# Mutating a minibinder against a transposase zinc-ribbon domain-containing protein

Target sequence: MSKDWSKLLKFFSHVETVTGVCPECHEQTMLISIVSDYYRCTSCGEDIKQYVNGSIKYFALDDKDKQWLKENPSSE

Starting binder: MSEEDIDELADLTLDTLKSIAEKAGKERYAKYTKDEVREVVAFFVKAAEEDPNSEKEVAKILKAMGKMEEYTDVMVYGKYAVMKAANS

Predicted complex (target, then binder):
């Protein structure tokens, strides 16, 4: 019998996955939440930041964002 | 999951990391070894079997051990690999 993924899928359900346009590679692709408003593009491996103001948009990280991620790799 | 299942997921995750490294030119993903990936995969698989709601606690433990970058990389592409496998 192939693997029973149910417990892993439940574990991973606490990690949000969305579809969006990555500002680094410009593909509409799967983005996986890493912490706070930060996501990782599964297609290019870059970290990006979500902004919500009437619509959802993703922006490349500046140096302050990158430093914050190093200090906060997961939500508390 | 068995040790064999953990090994298989580690292989899938490593293959994905290496694929992204090659495809997108991301050298940081090319540097992972099987042992590094398997260590993190084994940790979260065993944690998920004990308590599927434990993801935040697992992340905190790995953060305290200084493994945050590895955990995040492996978690993201491990999740991706499981989702692909579950959908195949």
């Amino acid at each position: 019998m192939s693997k029973d993924w149910s417990k892993l899928l439940k574990f991973f359900s606490h990690v949000e996955t969305v579809t969006g346009v990555c500002p680094e590679c410009h593909e509409q692709t799967m983005l996986i939440s890493i912490v706070s408003d930060y996501y990782r593009c599964t297609s290019c491996g870059e970290d990006i930041k979500q902004y919500v103001n009437g619509s959802i948009k993703y922006f490349a990280l500046d140096d302050k964002d990158k430093q914050w991620l190093k200090e906060n790799p997961s939500s508390e | 999951m068995s040790e064999e299942d953990i090994d298989e997921l580690a292989d899938l995750t490593l293959d994905t990391l290496k694929s992204i490294a090659e495809k997108a030119g991301k050298e940081r993903y090319a540097k992972y070894t099987k042992d590094e990936v398997r260590e993190v995969v084994a940790f979260f698989v065993k944690a998920a079997e004990e308590d599927p709601n434990s993801e935040k606690e697992v992340a905190k433990i790995l953060k305290a051990m200084g493994k945050m970058e590895e955990y995040t990389d492996v978690m993201v592409y491990g999740k991706y690999a499981v989702m692909k496998a579950a959908n195949s």

All structures and mutation effects here are computed, not measured in experiments.

## Round 1: K26F, N53R, K79P

These mutations are predicted to destabilize the complex severely, leaving no reliable binding pose. In the starting binder, Lys26 forms a salt bridge with target Glu46, and Asn53 hydrogen-bonds to target His14. Binder Lys79 lies against target Phe12, Val15 and Ile32, donating hydrogen bonds to Thr17 and the Phe12 and Val15 backbone. Proline cannot make those bonds and probably distorts helix 5, though any of the three changes could contribute. The starting design remains the baseline.

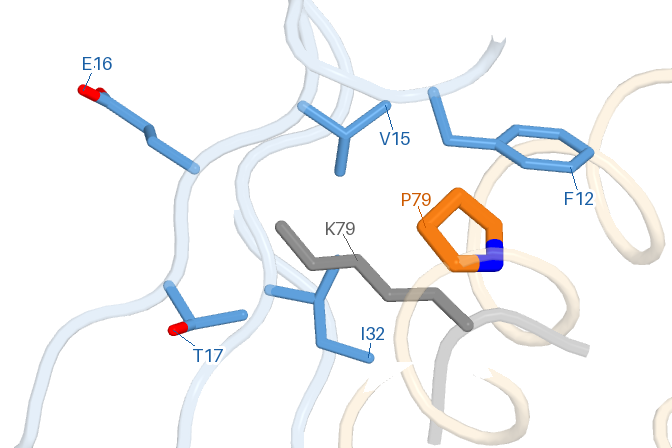
K79P near target Phe12, Val15, Thr17 and Ile32, with the old side chain gray, the new one orange and the target blue. Dashes in these pictures mark polar contacts in a single prediction; the text follows the consensus of the predictions, so the two can differ.

## Round 2: N53D, Y77I, K79F

The prediction is a destabilized complex. Binder Asp53 trades the bond to target His14 for a salt bridge with Lys10. Binder Phe79 keeps lysine's hydrophobic neighbors but none of its hydrogen bonds. Binder Tyr77 had bonded to the backbone of target Cys41 and Thr42, whereas isoleucine makes no consistent contact. Losing these polar anchors likely outweighs the new charge pairing, and the baseline stays.

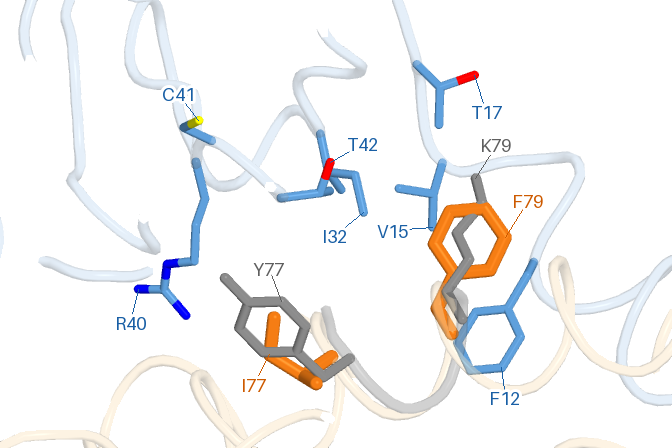
K79F and Y77I with target Phe12, Val15, Thr17, Cys41 and Thr42.

## Round 3: L9M, A24L, Y77L

This set is predicted to destabilize the complex greatly, with no dependable pose. In the baseline, binder Leu9 only grazes target Leu8, and binder Ala24 sits against target Cys44. Like isoleucine, leucine at binder position 77 lacks the hydroxyl to bond with the target backbone. That is a plausible cause, although it is not isolated. Nothing is kept.

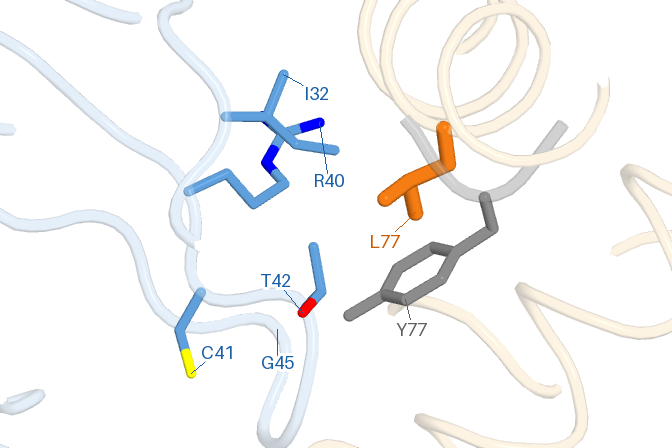
Y77L beside target Arg40, Cys41 and Thr42.

## Round 4: A48L, K79M, A86F

A large destabilization is predicted, and the model cannot place the binder reliably. Binder Ala48 fits against target Leu8 and Phe11, and binder Ala86 against target Trp5, so larger side chains may crowd both spots. Methionine at binder position 79 resembles lysine's hydrocarbon stem but lacks its hydrogen-bonding amine. The baseline is unchanged.

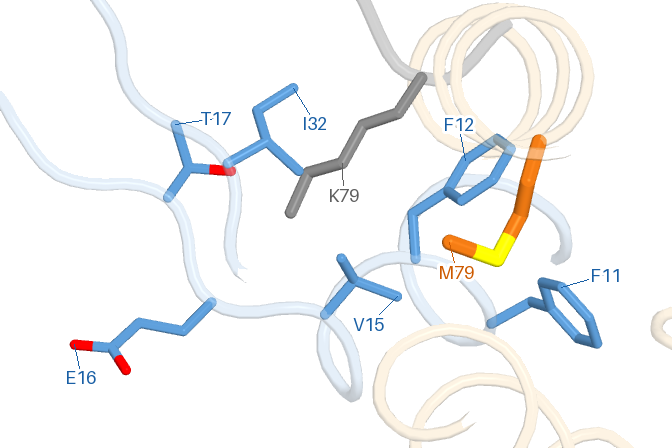
K79M laid onto the earlier pose, near target Phe12, Val15, Thr17 and Ile32.

## Round 5: E55L, T72Q, M83D

Together these are predicted to stabilize the complex, and they form the new baseline. Binder Glu55 had placed a charge beside target Phe11 and Val15. Leucine keeps those neighbors, adds His14, and seems a better match for the nonpolar surface. Binder position 72 switches from touching target Ile34 to hydrogen-bonding with the Pro73 backbone. Binder Asp83 gives up methionine's contact with target Met30, so it may simply be carried by the other two.

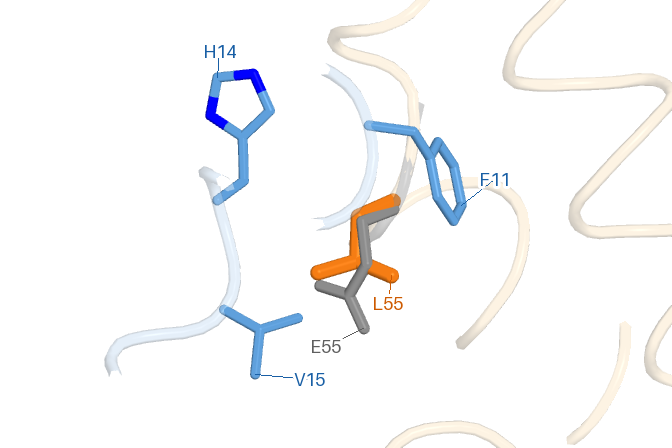
E55L with target Phe11, His14 and Val15.

## Round 6: K26Q, K63Y, M75L

The complex is predicted to be strongly destabilized, with no convincing pose. Neutral glutamine cannot reproduce binder Lys26's salt bridge to target Glu46. Binder Met75 rests on target Val15 and Ile34, where branched leucine may fit less well. Binder Lys63 only brushes target Ser74, so its contacts explain little. The round 5 baseline stands.

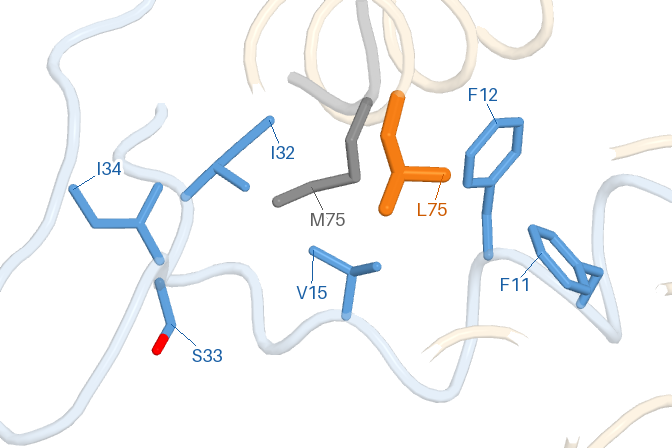
M75L superimposed on the earlier pose, near target Val15, Ile32 and Ile34.

## Round 7: A85G

This single mutation is predicted to destabilize the complex sharply, and no reliable pose remains. Binder Ala85 touches target Trp5 from near the end of helix 5. Glycine removes that methyl group and favors helices less, so it may both loosen the contact and fray the helix. The effect is surprisingly large for so small a contact. Alanine stays.

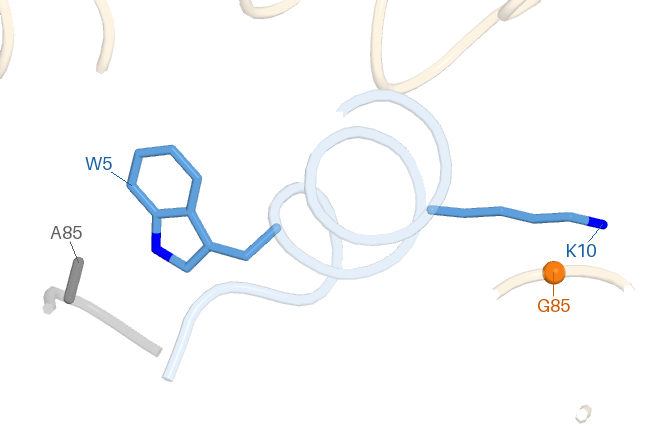
A85G overlaid on the earlier pose, with target Trp5 and Lys10.

## Round 8: Q72K, V82E, A85Q

Heavy destabilization is predicted here, with the binder's placement uncertain. Binder Val82 nestles among target Trp5, Leu8, Leu9 and Phe12, and burying glutamate there is probably costly. The other mutations replace binder Gln72, which bonds to the target Pro73 backbone, and put a longer, polar side chain next to target Trp5. All three are dropped.

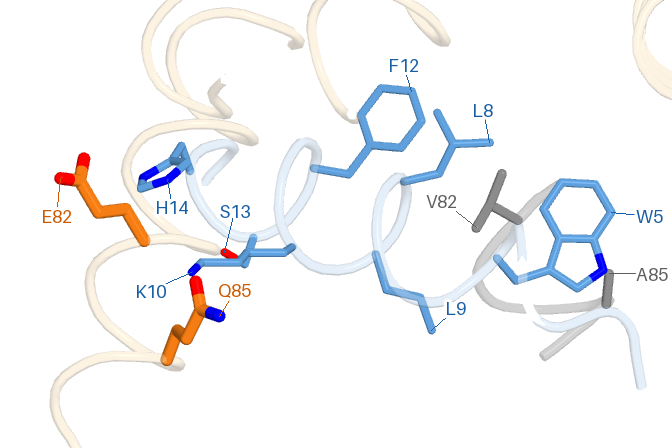
V82E and A85Q placed on the earlier pose, near target Trp5, Leu8, Leu9 and Phe12.

## Round 9: E49D

On its own, this mutation is predicted to stabilize the complex, and it joins the baseline. Binder Glu49 on helix 3 hardly engages target Lys7, whereas aspartate forms a salt bridge with it. Nearby, the backbone of binder Pro52 gains a hydrogen bond to target His14. The charge is unchanged, so the benefit likely comes from the shorter side chain positioning its carboxylate better.

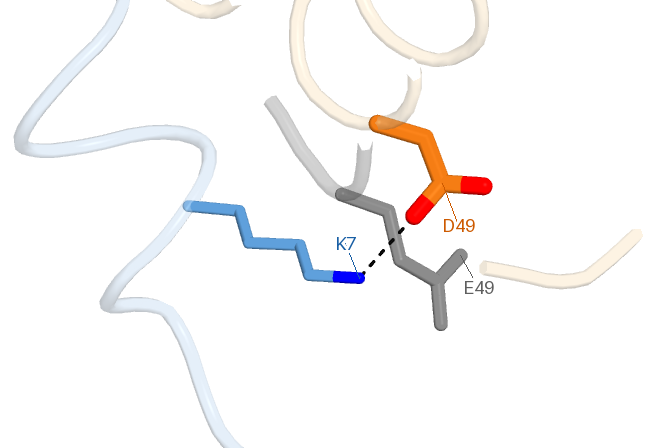
E49D and target Lys7.

## Round 10: D5F, A24L, A47W

The combination is predicted to destabilize the complex substantially, and the binder shifts. Binder Phe5 reaches target Leu8 but loses aspartate's salt bridge to Lys3, and binder Glu8 loses its bridge to that lysine too. Binder Leu24 still touches target Cys44. Binder Trp47 finds no stable partner, although alanine there touched target Phe11. The added bulk apparently fails to repay the lost charge pairs, so the baseline holds.

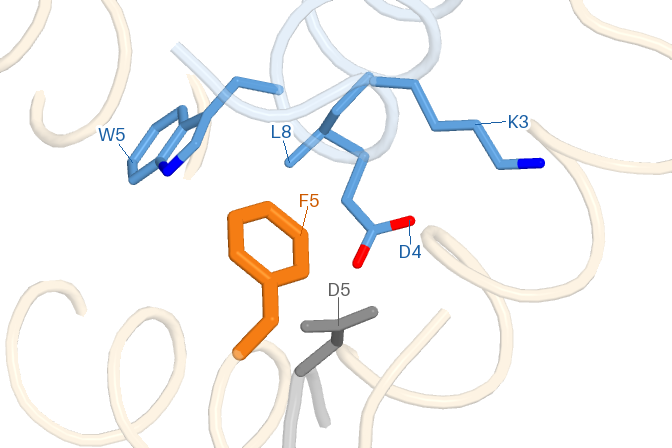
D5F near target Lys3, Trp5 and Leu8.

## Round 11: L12R, K63M, V82A

These changes are predicted to be very destabilizing, giving no trustworthy pose. Arginine puts a charge where binder Leu12 meets target Trp5. Alanine at binder position 82 probably underfills the space among target Trp5, Leu8, Leu9 and Phe12. Binder Lys63 now lies against target Pro73, a contact methionine could plausibly keep. None is adopted.

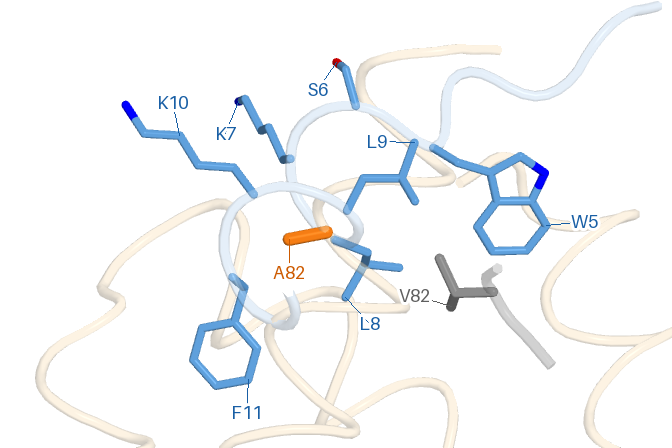
V82A mapped onto the earlier pose, near target Trp5, Leu8 and Leu9.

## Round 12: L12M, A47L, D73E

The model predicts a major destabilization and settles on no clear pose. Binder Leu12 touches target Trp5, binder Ala47 touches target Phe11, and binder Asp73 pairs with target Arg40. Each mutation preserves the general chemistry, so these contacts do not readily explain the result. Crowding at position 47 or a misplaced carboxylate at 73 are possibilities. The round 9 baseline remains.

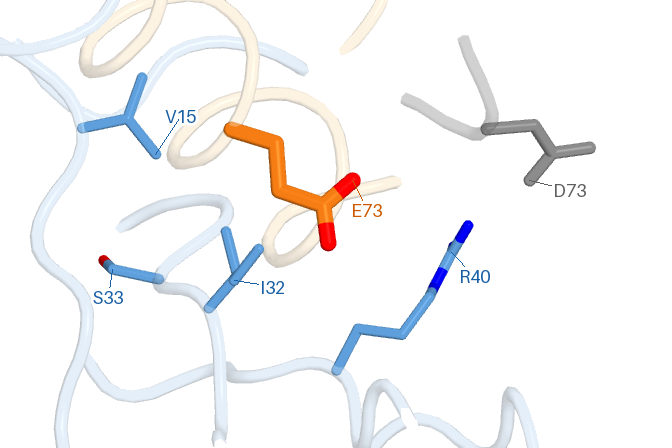
D73E set onto the earlier pose, near target Ile32 and Arg40.

## Round 13: A47G, M68S, G78L

This trio is predicted to stabilize the complex and becomes the baseline. Binder Gly78 had scarcely reached target Phe12, while leucine sits against the ring. Filling that gap, with a better helix former, is the likeliest benefit. The other mutations trim contacts: binder Gly47 only skims target Phe11, and binder Ser68 keeps target Pro73 but loses Lys70. Elsewhere, binder Leu9 gains target Trp5, while binder Asp5 loses its bridge to target Lys3.

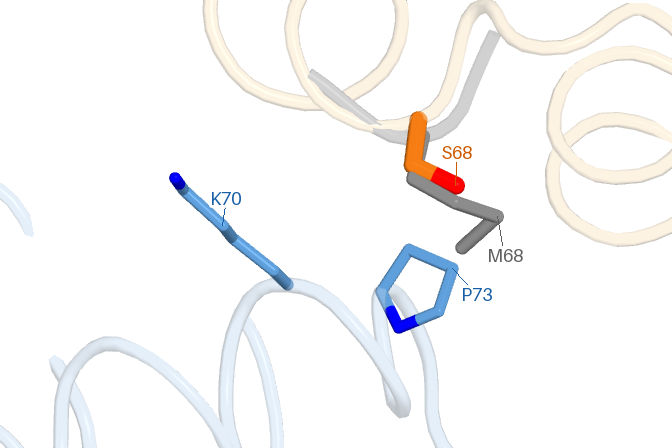
M68S with target Lys70 and Pro73.

## Round 14: K56H, K63V, D83I

A more stable complex is predicted, and all three mutations enter the baseline. Binder Ile83 restores the contact with target Met30 that aspartate lacked, which suits a nonpolar partner. Binder Val63 stays against target Pro73 but loses lysine's bond to the Glu71 backbone, and binder His56 largely withdraws from target Glu76. Binder Gln72 and Lys79 gain hydrogen bonds to target Arg40 and Thr17, respectively, so the benefit may be partly indirect.

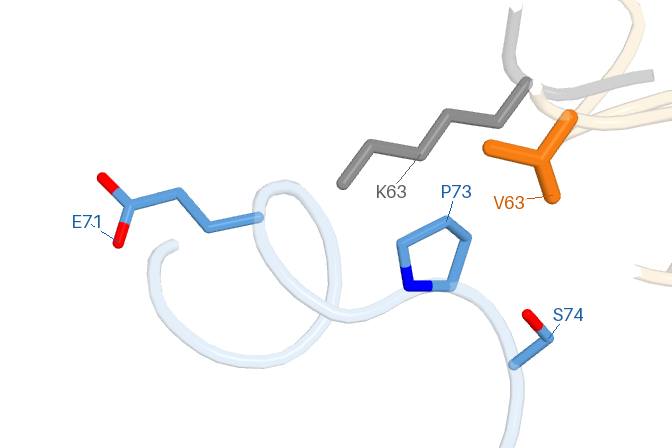
K63V beside target Glu71, Pro73 and Ser74.

## Round 15: F44L, N53G, V76L

These mutations are predicted to destabilize the complex drastically, with no credible pose. Binder Phe44 meets target Phe11 and Phe12, an aromatic pairing leucine cannot copy. Glycine removes binder Asn53's hydrogen bond to target His14. Binder Val76 fits against target Ile32 and Arg40, where leucine may be too long. The baseline is retained.

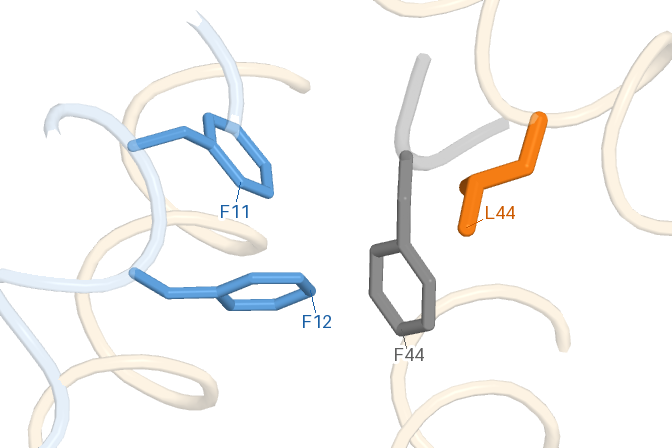
F44L overlaid on the earlier pose, with target Phe11 and Phe12.

## Round 16: S54G, L55A, V76L

The predicted result is a far less stable complex without a dependable pose. Binder Ser54 has little contact with target Phe11, but binder Leu55 covers Phe11, Phe12 and Val15, which alanine probably leaves partly bare. V76L appears in both this round and the last, making it suspect, though it is never tested alone. These mutations are discarded.

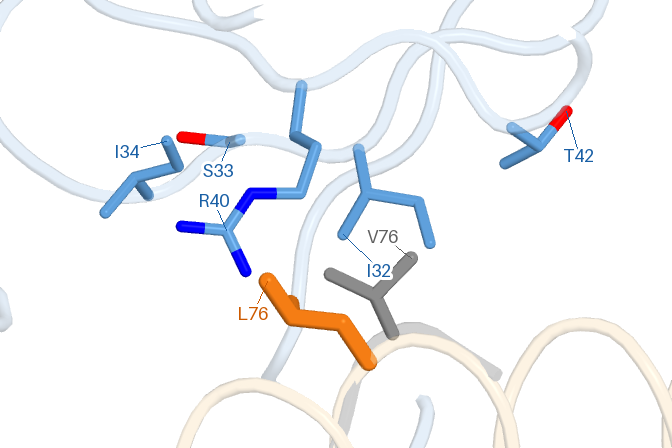
V76L near target Ile32, Ile34 and Arg40.

## The best design and what the target wants

The round 14 design is best overall, with a confidently modelled interface and a complex predicted to be far more stable than the starting one. Relative to the start, it carries A47G, E49D, L55 in place of glutamate, K56H, K63V, M68S, T72Q, G78L and M83I.

Final binder: MSEEDIDELADLTLDTLKSIAEKAGKERYAKYTKDEVREVVAFFVKGADEDPNSLHEVAKILVAMGKSEEYQDVMVYLKYAVIKAANS

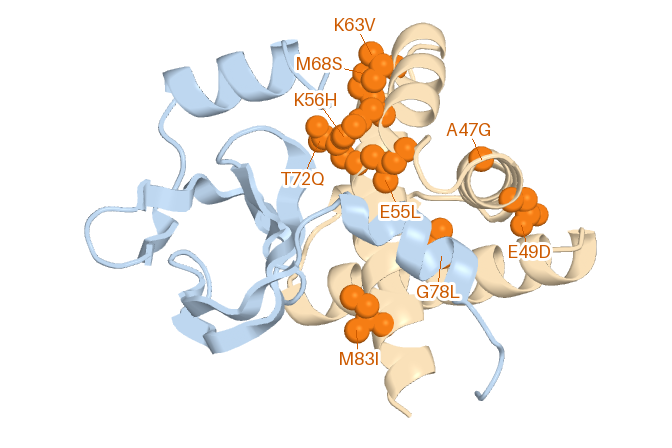
The final complex, with the target pale blue, the binder pale orange and side chains that differ from the start as orange spheres.

The predictions favor well-fitted nonpolar coverage of target Trp5, Leu8, Leu9, Phe11, Phe12 and Val15. The binder supplies it with aromatic Phe44, small Ala48, and aliphatic or methionine side chains at Leu55, Met75, Leu78 and Val82. Binder Val76, Tyr80 and Ile83 extend the coverage to target Ile32 and Met30.

They also favor precisely placed polar groups. Binder Lys79 offers a nonpolar stem plus an amine for the target backbone and Thr17, while binder Tyr77 bonds to the Cys41 and Thr42 backbone. Around the rim, binder Asp5 and Glu8 pair with target Lys3, Asp49 with Lys7, Asp73 with Arg40, and Lys26 with Glu46.

The binder changes to avoid, according to the predictions, are nonpolar replacements at 77 and 79, charge or a cavity at 82, added bulk at 47, 48 and 76, and glycine at 85. Only A85G and E49D are tested alone, so the other preferences are inferences from grouped mutations.